Nanobody variants against a bacterial DUF3791 domain-containing protein

Target, the DUF3791 domain-containing protein: MNEQQQILFMQIRILRMASERFNLSLKETAGLFKKFDVLKYIRACFGIFHVEGDEAVFEEVKAYLKVKGAAV

Starting nanobody: QVQLVETGGGLVQPGGSLRLSCTASGFTIRKSVMHWVRQAPGKGLEWLSGIGAYRDDTFYADSVKGRFTISRDNAKNTLYLQMNSLQPDDTAVYFCAKDGPIGSLASIRYWGQGTQVTVSS

Predicted structure:
């Protein structure tokens, strides 16, 4: 599996986790991620994130969203 | 053995520009998340900008967006911060930093010694 595919799968896994944890639909979560460039953020940090567990990555994404002003 | 050395600081008049450089050794800058952080006199650390390891995805704090530009030269293993439209409240020690997610000061593991930038008439 190449690195672009690994990034995509992480982006999808984190999107699904966020939908569950924030009690938002997948559509609403995708809109939130688009508004705050979360997919770009995950791609930018993939070198760090890929050696962490998904729970740790989700917590970093949540922290990033709070810094950007999202109500999460 | 990771080392980061900032240069290019100095005294500049309001409205002026400076380019800071951060030369890295002990690792390949292309493969790391890199940051610029500053500390104004008597204040805490302020995260300013970051650049992603996979691509040249760049991120900026609102306080510097539009005025500062982060970049890197992978051949020289050097990170840059171009600072334009400088004002007195940009006076600070500027640090280059390695690792940690974009915008996260707590996870940064390696810091340079800093370079002083002073904006004054």
């Amino acid at each position: 599996m190449n690195e672009q595919q690994q990034i995509l799968f992480m982006q999808i896994r984190i999107l699904r986790m966020a939908s569950e944890r924030f009690n938002l639909s997948l559509k609403e979560t995708a809109g939130l991620f688009k508004k705050f460039d979360v997919l770009k953020y995950i791609r930018a940090c993939f070198g760090i994130f890929h050696v962490e567990g998904d729970e740790a990555v989700f917590e970093e994404v949540k922290a990033y969203l709070k810094v950007k002003g999202a109500a999460v | 053995q990771v080392q980061l050395v900032e240069t290019g600081g100095g005294l500049v008049q309001p409205g002026g520009s400076l380019r800071l450089s951060c030369t890295a050794s002990g690792f390949t800058i292309r493969k790391s998340v890199m940051h610029w952080v500053r500390q104004a006199p008597g204040k805490g650390l302020e995260w300013l900008s970051g650049i992603g390891a996979y691509r040249d995805d760049t991120f900026y704090a609102d306080s510097v967006k539009g005025r500062f530009t982060i970049s890197r030269d992978n051949a020289k293993n050097t990170l840059y911060l171009q600072m334009n439209s400088l004002q007195p409240d940009d006076t600070a020690v500027y640090f280059c930093a390695k690792d940690g997610p974009i915008g996260s000061l707590a996870s940064i593991r390696y810091w340079g010694q800093g370079t002083q930038v002073t904006v004054s008439s």

The site lay on the target's helices. The binder's CDR2 met target Glu3, Ile7, Lys40, Tyr41, Arg43 and Ala44, its CDR3 covered Tyr41, Cys45, Phe49 and Glu60, and its CDR1 reached Ile48. All structures and binding outcomes here were computed, not measured.

Residues are numbered sequentially along each chain, not by an antibody scheme. Every replacement was made in the binder, and each variant was built from and compared with the reference, the best design up to that point.

Variant 1. Isoleucine went in place of Arg55, leucine in place of Asp99 and glutamine in place of Gly100. In CDR2, Arg55 had rested against target Arg43 despite their like charges. In CDR3, Asp99 had no steady partner and Gly100 had grazed target Ile48. The predicted grip on the target loosened greatly. No reliable binding geometry emerged, so contacts could not explain the loss.

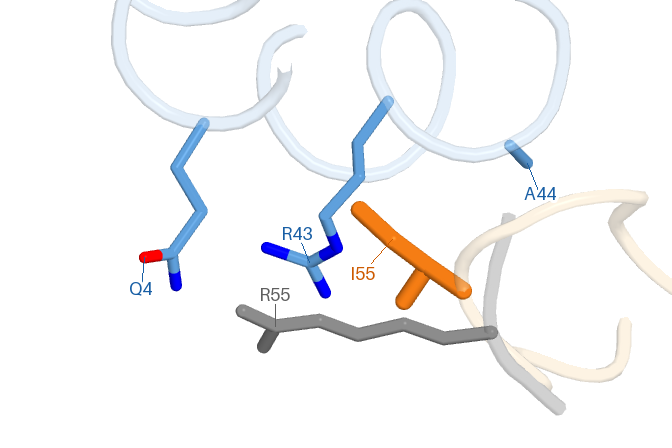
Isoleucine (orange) in place of Arg55 (gray), overlaid on the reference pose, with target Gln4, Arg43 and Ala44 (blue). Here and below, any dashes link polar atoms that lie close in one sampled model; the discussion ignores those that don't recur across predictions.

Variant 2. CDR2 received leucine in place of Gly52, isoleucine in place of Ala53 and glutamate in place of Arg55. Gly52 had brushed target Ala44, Ala53 had shared a backbone hydrogen bond with it, and Arg55 had touched target Arg43. If tested, this variant was expected to fall far behind the reference. Its placement was uncertain. Bulkier side chains so near the target backbone may have outweighed any benefit of reversing the charge.

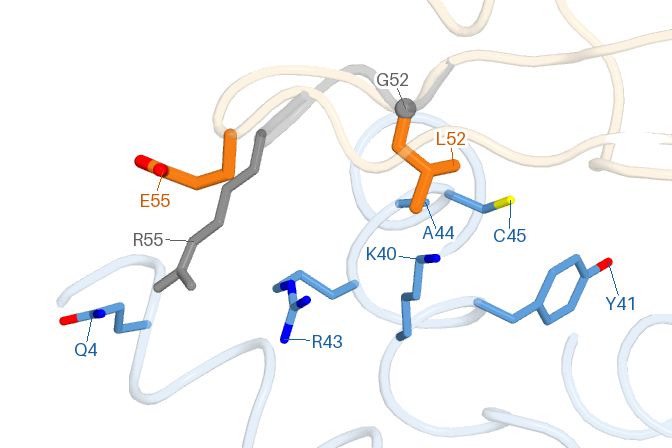
Glutamate for Arg55 and leucine for Gly52, overlaid on the reference pose near target Arg43 and Ala44.

Variant 3. Leucine went in place of Val33, the CDR1 residue lying against target Ile48. In simulations, the variant was predicted to bind less favorably than the reference. No dependable contacts could be assigned, though the longer side chain may have fitted the space less well.

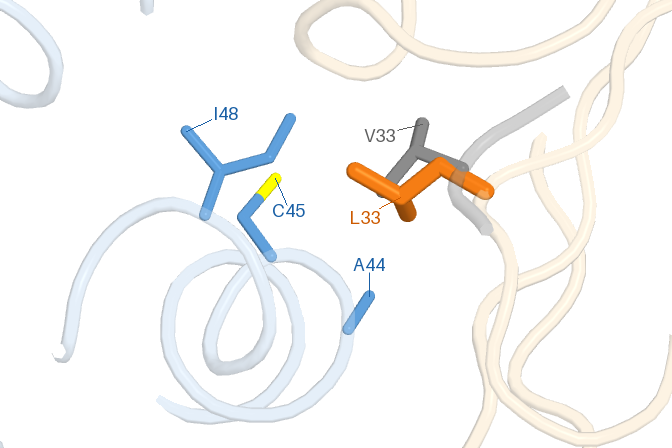
Leucine in place of Val33, with target Ala44, Cys45 and Ile48.

Variant 4. Aspartate went in place of Arg55, glutamine in place of Asp57 and aspartate in place of Gly100. Asp57, in CDR2, had touched target Lys40 and formed a salt bridge with target Arg43, which Arg55 also contacted. Gly100 had skimmed target Ile48. The modelled complex was likely much looser than with the reference. It had no well-defined arrangement, and the missing carboxylate at position 57 was one of several possible causes.

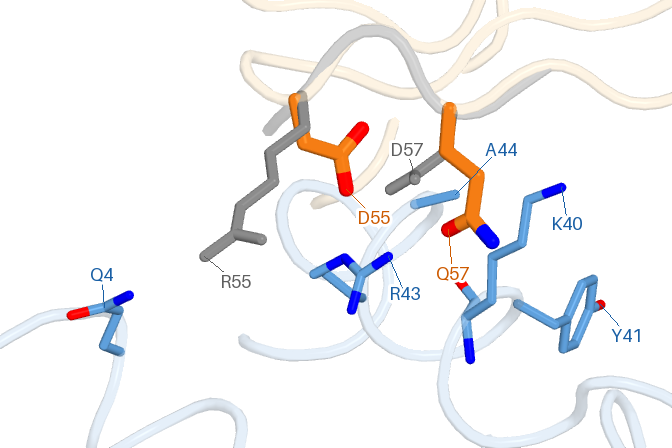
Glutamine for Asp57 and aspartate for Arg55, overlaid on the reference pose near target Lys40 and Arg43.

Variant 5. Arginine went in place of Ser107, a CDR3 residue that had only just reached target Glu60. The predicted grip tightened, and this variant became the reference. Arg107 formed salt bridges with target Glu52 and Glu60. Its long, positively charged side chain probably suited an acidic patch that serine was too short to engage well.

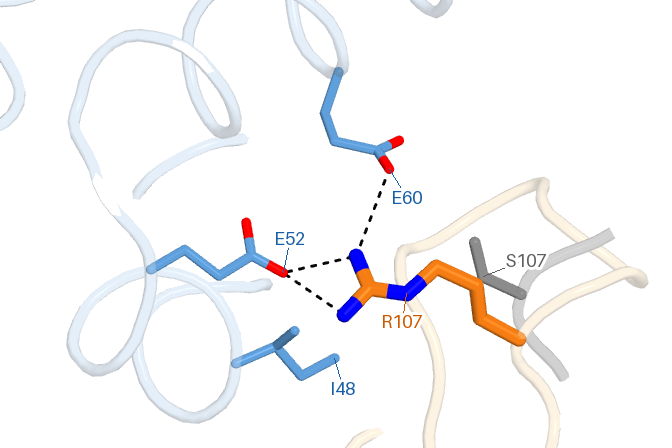
Arginine in place of Ser107, with target Ile48, Glu52 and Glu60.

Variant 6. Leucine went in place of Val33, the neighbor of target Ile48, this time with Arg107 present. The variant was expected to come out behind the reference. Leu33 touched both Cys45 and Ile48 of the target, but binder Pro101 lost its contact with target Phe49. The extra bulk may have gained one contact by displacing CDR3 from another.

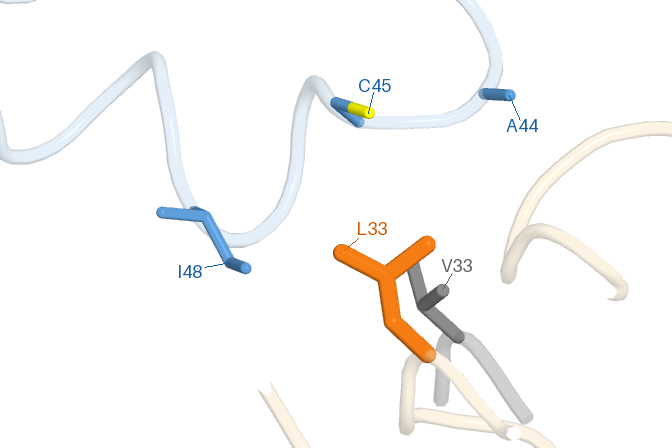
Leucine in place of Val33, beside target Ala44, Cys45 and Ile48.

Variant 7. CDR2 took tyrosine in place of Gly52, glycine in place of Arg55 and proline in place of Phe59. Gly52 had grazed target Ala44, Arg55 had met target Arg43, and Phe59 had covered target Lys40, Tyr41 and Ala44. Predicted binding was far less favorable than for the reference. The binder could not be placed reliably. Crowding, loss of the Phe59 ring and a distorted backbone were all plausible causes.

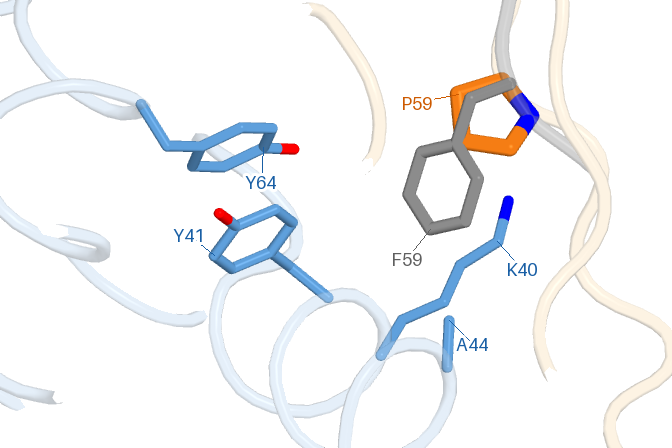
Proline for Phe59, overlaid on the reference pose near target Lys40, Tyr41 and Ala44.

Variant 8. Arginine went in place of Thr58, tyrosine in place of Phe59 and lysine in place of Pro101. Thr58 in CDR2 had made a backbone hydrogen bond to target Lys40, Phe59 had lain across target Lys40, Tyr41 and Ala44, and Pro101 in CDR3 had touched target Phe49. The complex was predicted to be much looser. Its geometry was unresolved, but new positive charges beside a lysine and a nonpolar ring may have been costly.

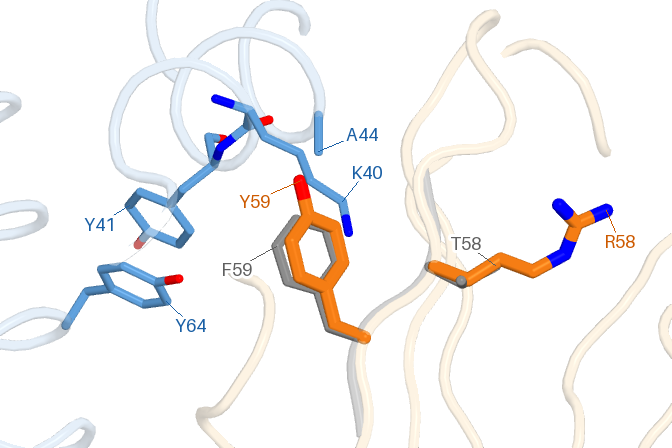
Tyrosine for Phe59 and arginine for Thr58, overlaid on the reference pose near target Lys40 and Tyr41.

Variant 9. Asparagine went in place of Asp57, serine in place of Thr58 and leucine in place of Ile102. Asp57 had paired with target Arg43, Thr58 had bonded to target Lys40, and Ile102 in CDR3 had rested on target Tyr41 and Cys45. The computed grip weakened sharply. No trustworthy structure showed which of these chemically conservative replacements mattered.

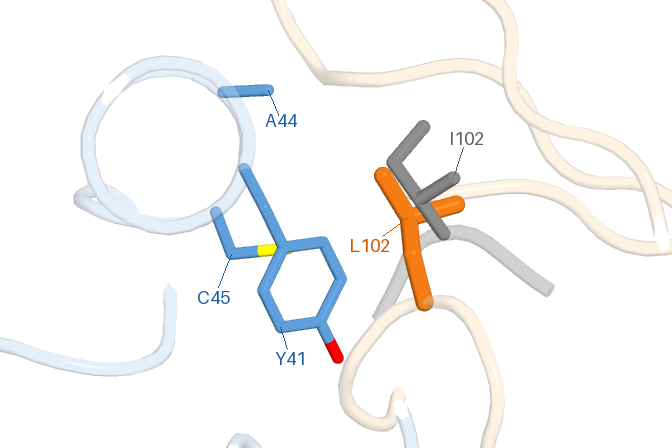
Leucine in place of Ile102, with target Tyr41, Ala44 and Cys45.

Variant 10. Serine went in place of Asp57, which had contacted target Lys40 and bridged to target Arg43. If tested, the variant was expected to trail the reference by a wide margin. No clear binding mode remained. Short, neutral serine could not supply the salt bridge, which suggested that this charge pair anchored CDR2.

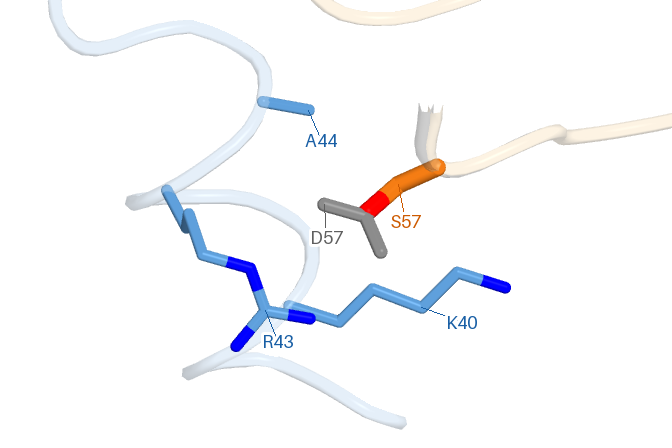
Serine for Asp57, overlaid on the reference pose near target Lys40, Arg43 and Ala44.

Variant 11. Threonine went in place of Tyr54, phenylalanine in place of Gly100 and tyrosine in place of Ile102. Tyr54 in CDR2 had lain against target Glu3, Gln4, Ile7 and Arg43. Gly100 had brushed target Ile48, and Ile102 had met target Tyr41 and Cys45. In simulations, binding was predicted to be far less favorable. With no reliable structure, the loss of one ring from CDR2 could not be separated from the addition of two to CDR3.

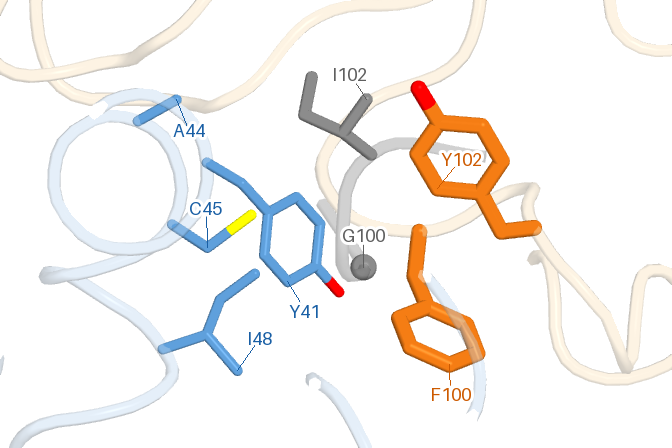
Tyrosine for Ile102 and phenylalanine for Gly100, overlaid on the reference pose near target Tyr41, Cys45 and Ile48.

Variant 12. Glutamine went in place of Asp57, the partner of target Lys40 and Arg43. The modelled complex was likely far looser than with the reference, and its arrangement was uncertain. A longer neutral side chain had now fared poorly, as serine had, pointing to a need for the negative charge.

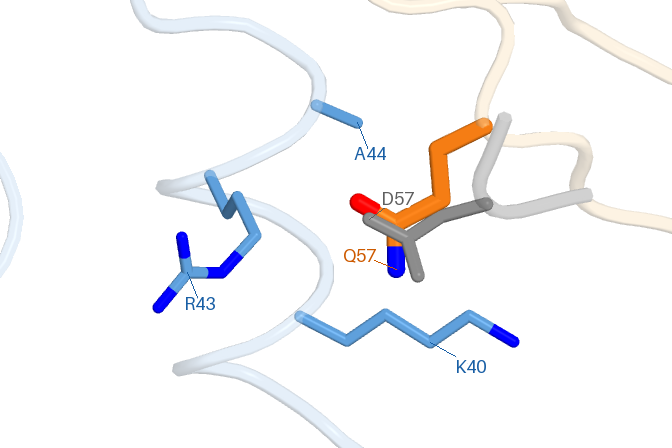
Glutamine in place of Asp57, with target Lys40, Arg43 and Ala44.

Variant 13. Leucine went in place of both Val33 and Pro101, and serine in place of Ala106. Val33 had touched target Ile48 and Pro101 target Phe49, while Ala106 in CDR3 had no lasting contact. The predicted grip tightened greatly, and all three replacements joined Arg107 in the new reference. Leu101 spread over target Cys45, Ile48, Phe49 and Glu60, and binder Tyr54 gained a hydrogen bond to target Glu3. Leu33 only grazed target Ala44 and Cys45, and Ser106 found no steady partner. Fuller coverage of the largely nonpolar patch was a plausible reason, especially as Leu33 alone had twice been unfavorable, but Leu101 was not tried separately.

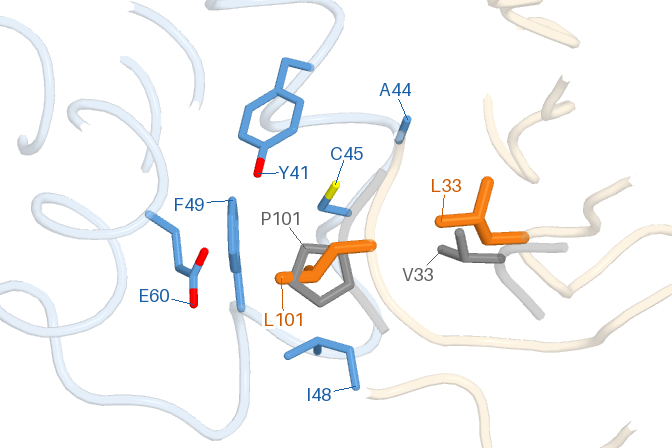
Leucines in place of Pro101 and Val33, with target Cys45, Ile48, Phe49 and Glu60.

Variant 14. Arginine went in place of Phe59, whose ring had covered target Lys40, Tyr41 and Ala44. The variant was expected to finish far behind the reference. It had no dependable placement. Arginine probably matched this surface poorly and brought a positive charge close to target Lys40.

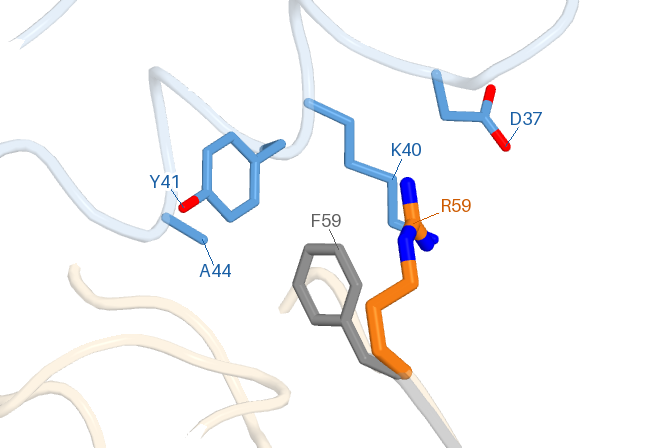
Arginine for Phe59, overlaid on the reference pose near target Asp37, Lys40 and Tyr41.

Variant 15. Aspartate went in place of Tyr54, tyrosine in place of Thr58 and leucine in place of Ile102. Tyr54 had engaged target Glu3, Ile7 and Arg43, Thr58 had bonded to target Lys40, and Ile102 had touched target Tyr41 and Cys45. Computed binding was much less favorable than for the reference. Asp54 held no steady contact and Tyr58 merely brushed target Lys40, while Leu102 kept both partners and added a backbone hydrogen bond to target Tyr41. The lost CDR2 contacts may have contributed, but the three effects were entangled.

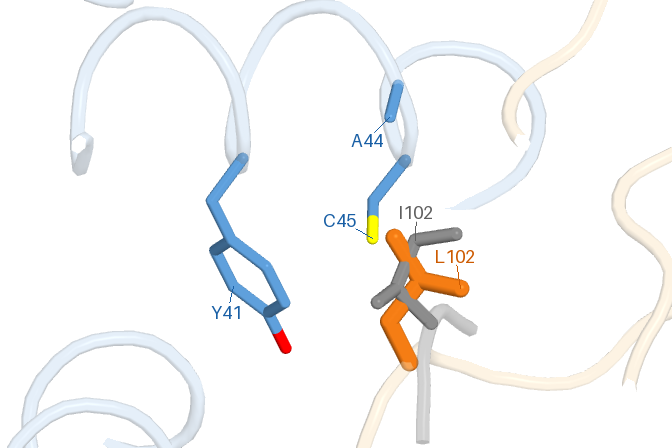
Leucine in place of Ile102, beside target Tyr41, Ala44 and Cys45.

Variant 16. The only replacement was leucine in place of Ile102, which had rested on target Tyr41 and Cys45. The complex was predicted to be much looser. Leu102 kept those contacts and added target Ala44, while binder Tyr54 lost its packing against target Arg43. The different branching may have shifted the binder, though the contacts did not fully explain so large a loss.

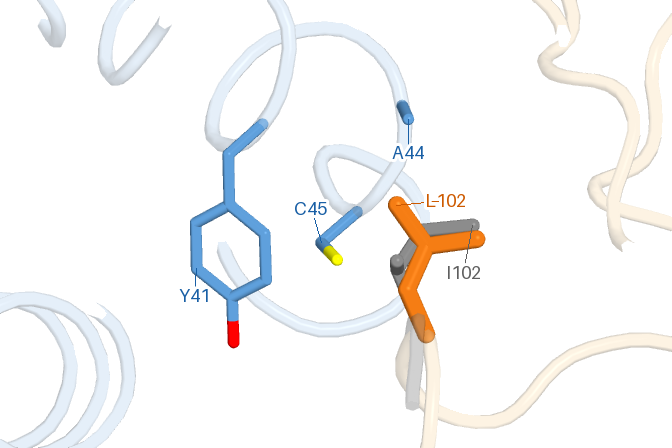
Leucine in place of Ile102, shown with target Tyr41, Ala44 and Cys45.

Variant 17. Tryptophan went in place of Phe59, which had lain on target Lys40, Tyr41 and Ala44. The computed grip loosened. Trp59 kept the first two, left Ala44 and reached target Asp37 and Tyr64, while binder Tyr54 no longer packed against target Glu3, Ile7 or Arg43. The larger ring seemed to gain its contacts by unseating another part of CDR2.

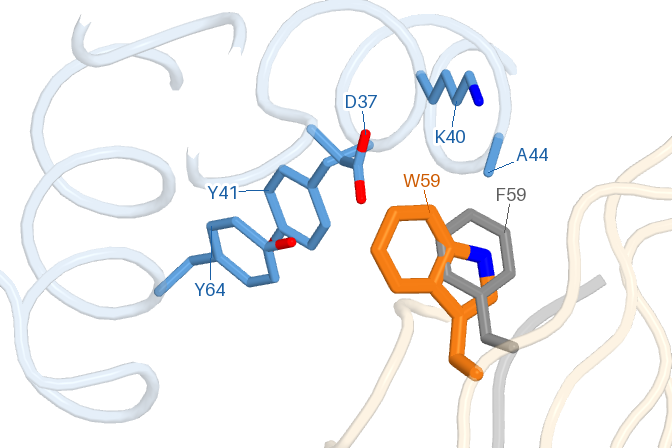
Tryptophan in place of Phe59, with target Asp37, Lys40, Tyr41, Ala44 and Tyr64.

Variant 18. Histidine went in place of Tyr54, tyrosine in place of Asp57 and aspartate in place of Leu101. Tyr54 had met target Glu3, Ile7 and Arg43, Asp57 had bridged to that arginine, and Leu101 had covered target Cys45, Ile48, Phe49 and Glu60. If tested, the variant was expected to land far behind the reference. No reliable complex emerged. Losing the salt bridge and placing an acid on a nonpolar patch beside target Glu60 were both plausible penalties.

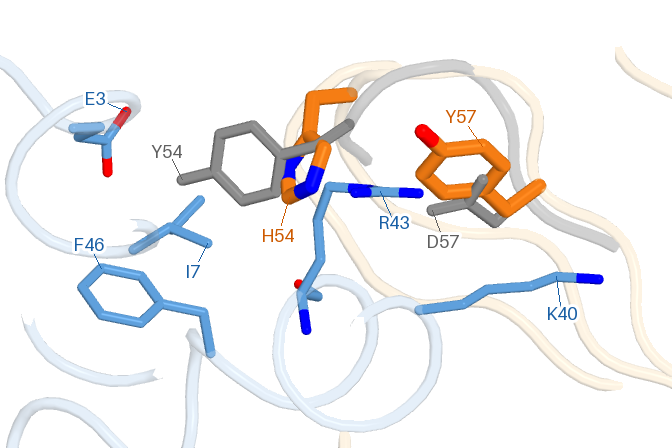
Histidine for Tyr54 and tyrosine for Asp57, overlaid on the reference pose near target Glu3, Ile7, Lys40 and Arg43.

The best design overall was variant 13, which carried Leu33, Leu101, Ser106 and Arg107 and was predicted to bind far better than the start. Its modelled interface was well defined.

Final sequence: QVQLVETGGGLVQPGGSLRLSCTASGFTIRKSLMHWVRQAPGKGLEWLSGIGAYRDDTFYADSVKGRFTISRDNAKNTLYLQMNSLQPDDTAVYFCAKDGLIGSLSRIRYWGQGTQVTVSS

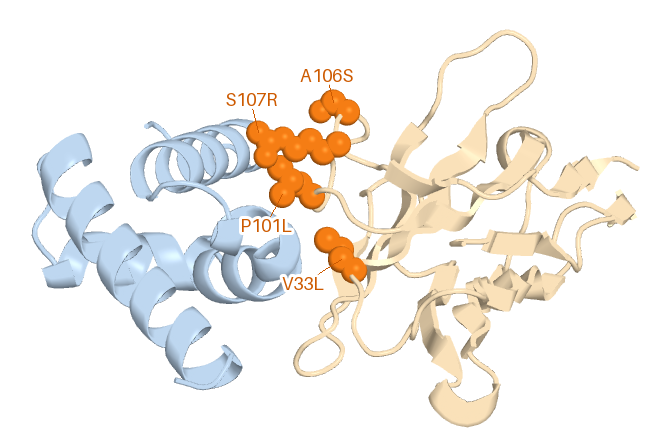
The whole final complex, with the target pale blue, the binder pale orange and side chains that differ from the start as orange spheres.

In CDR2, the predictions favored aspartate at position 57 to pair with target Arg43, and phenylalanine at 59 to cover target Lys40, Tyr41 and Ala44. Binder Tyr54, against target Glu3, Ile7 and Arg43, and Thr58, with its backbone bond to target Lys40, also carried the interface, though both were changed only in combination. Arg55 too was never changed alone, so the cost of its like charge beside target Arg43 remained unknown.

In CDR3, the predictions favored isoleucine at 102 against target Tyr41 and Cys45, and arginine at 107 to reach target Glu52 and Glu60. They also favored leucine at 101 over target Cys45, Ile48 and Phe49, at least alongside Leu33 and Ser106. They argued against neutral residues at 57, a positive charge or a larger ring at 59, leucine at 102, and leucine at 33 without its two companion replacements. Extra local contacts repeatedly failed to improve predicted binding when packing was lost elsewhere.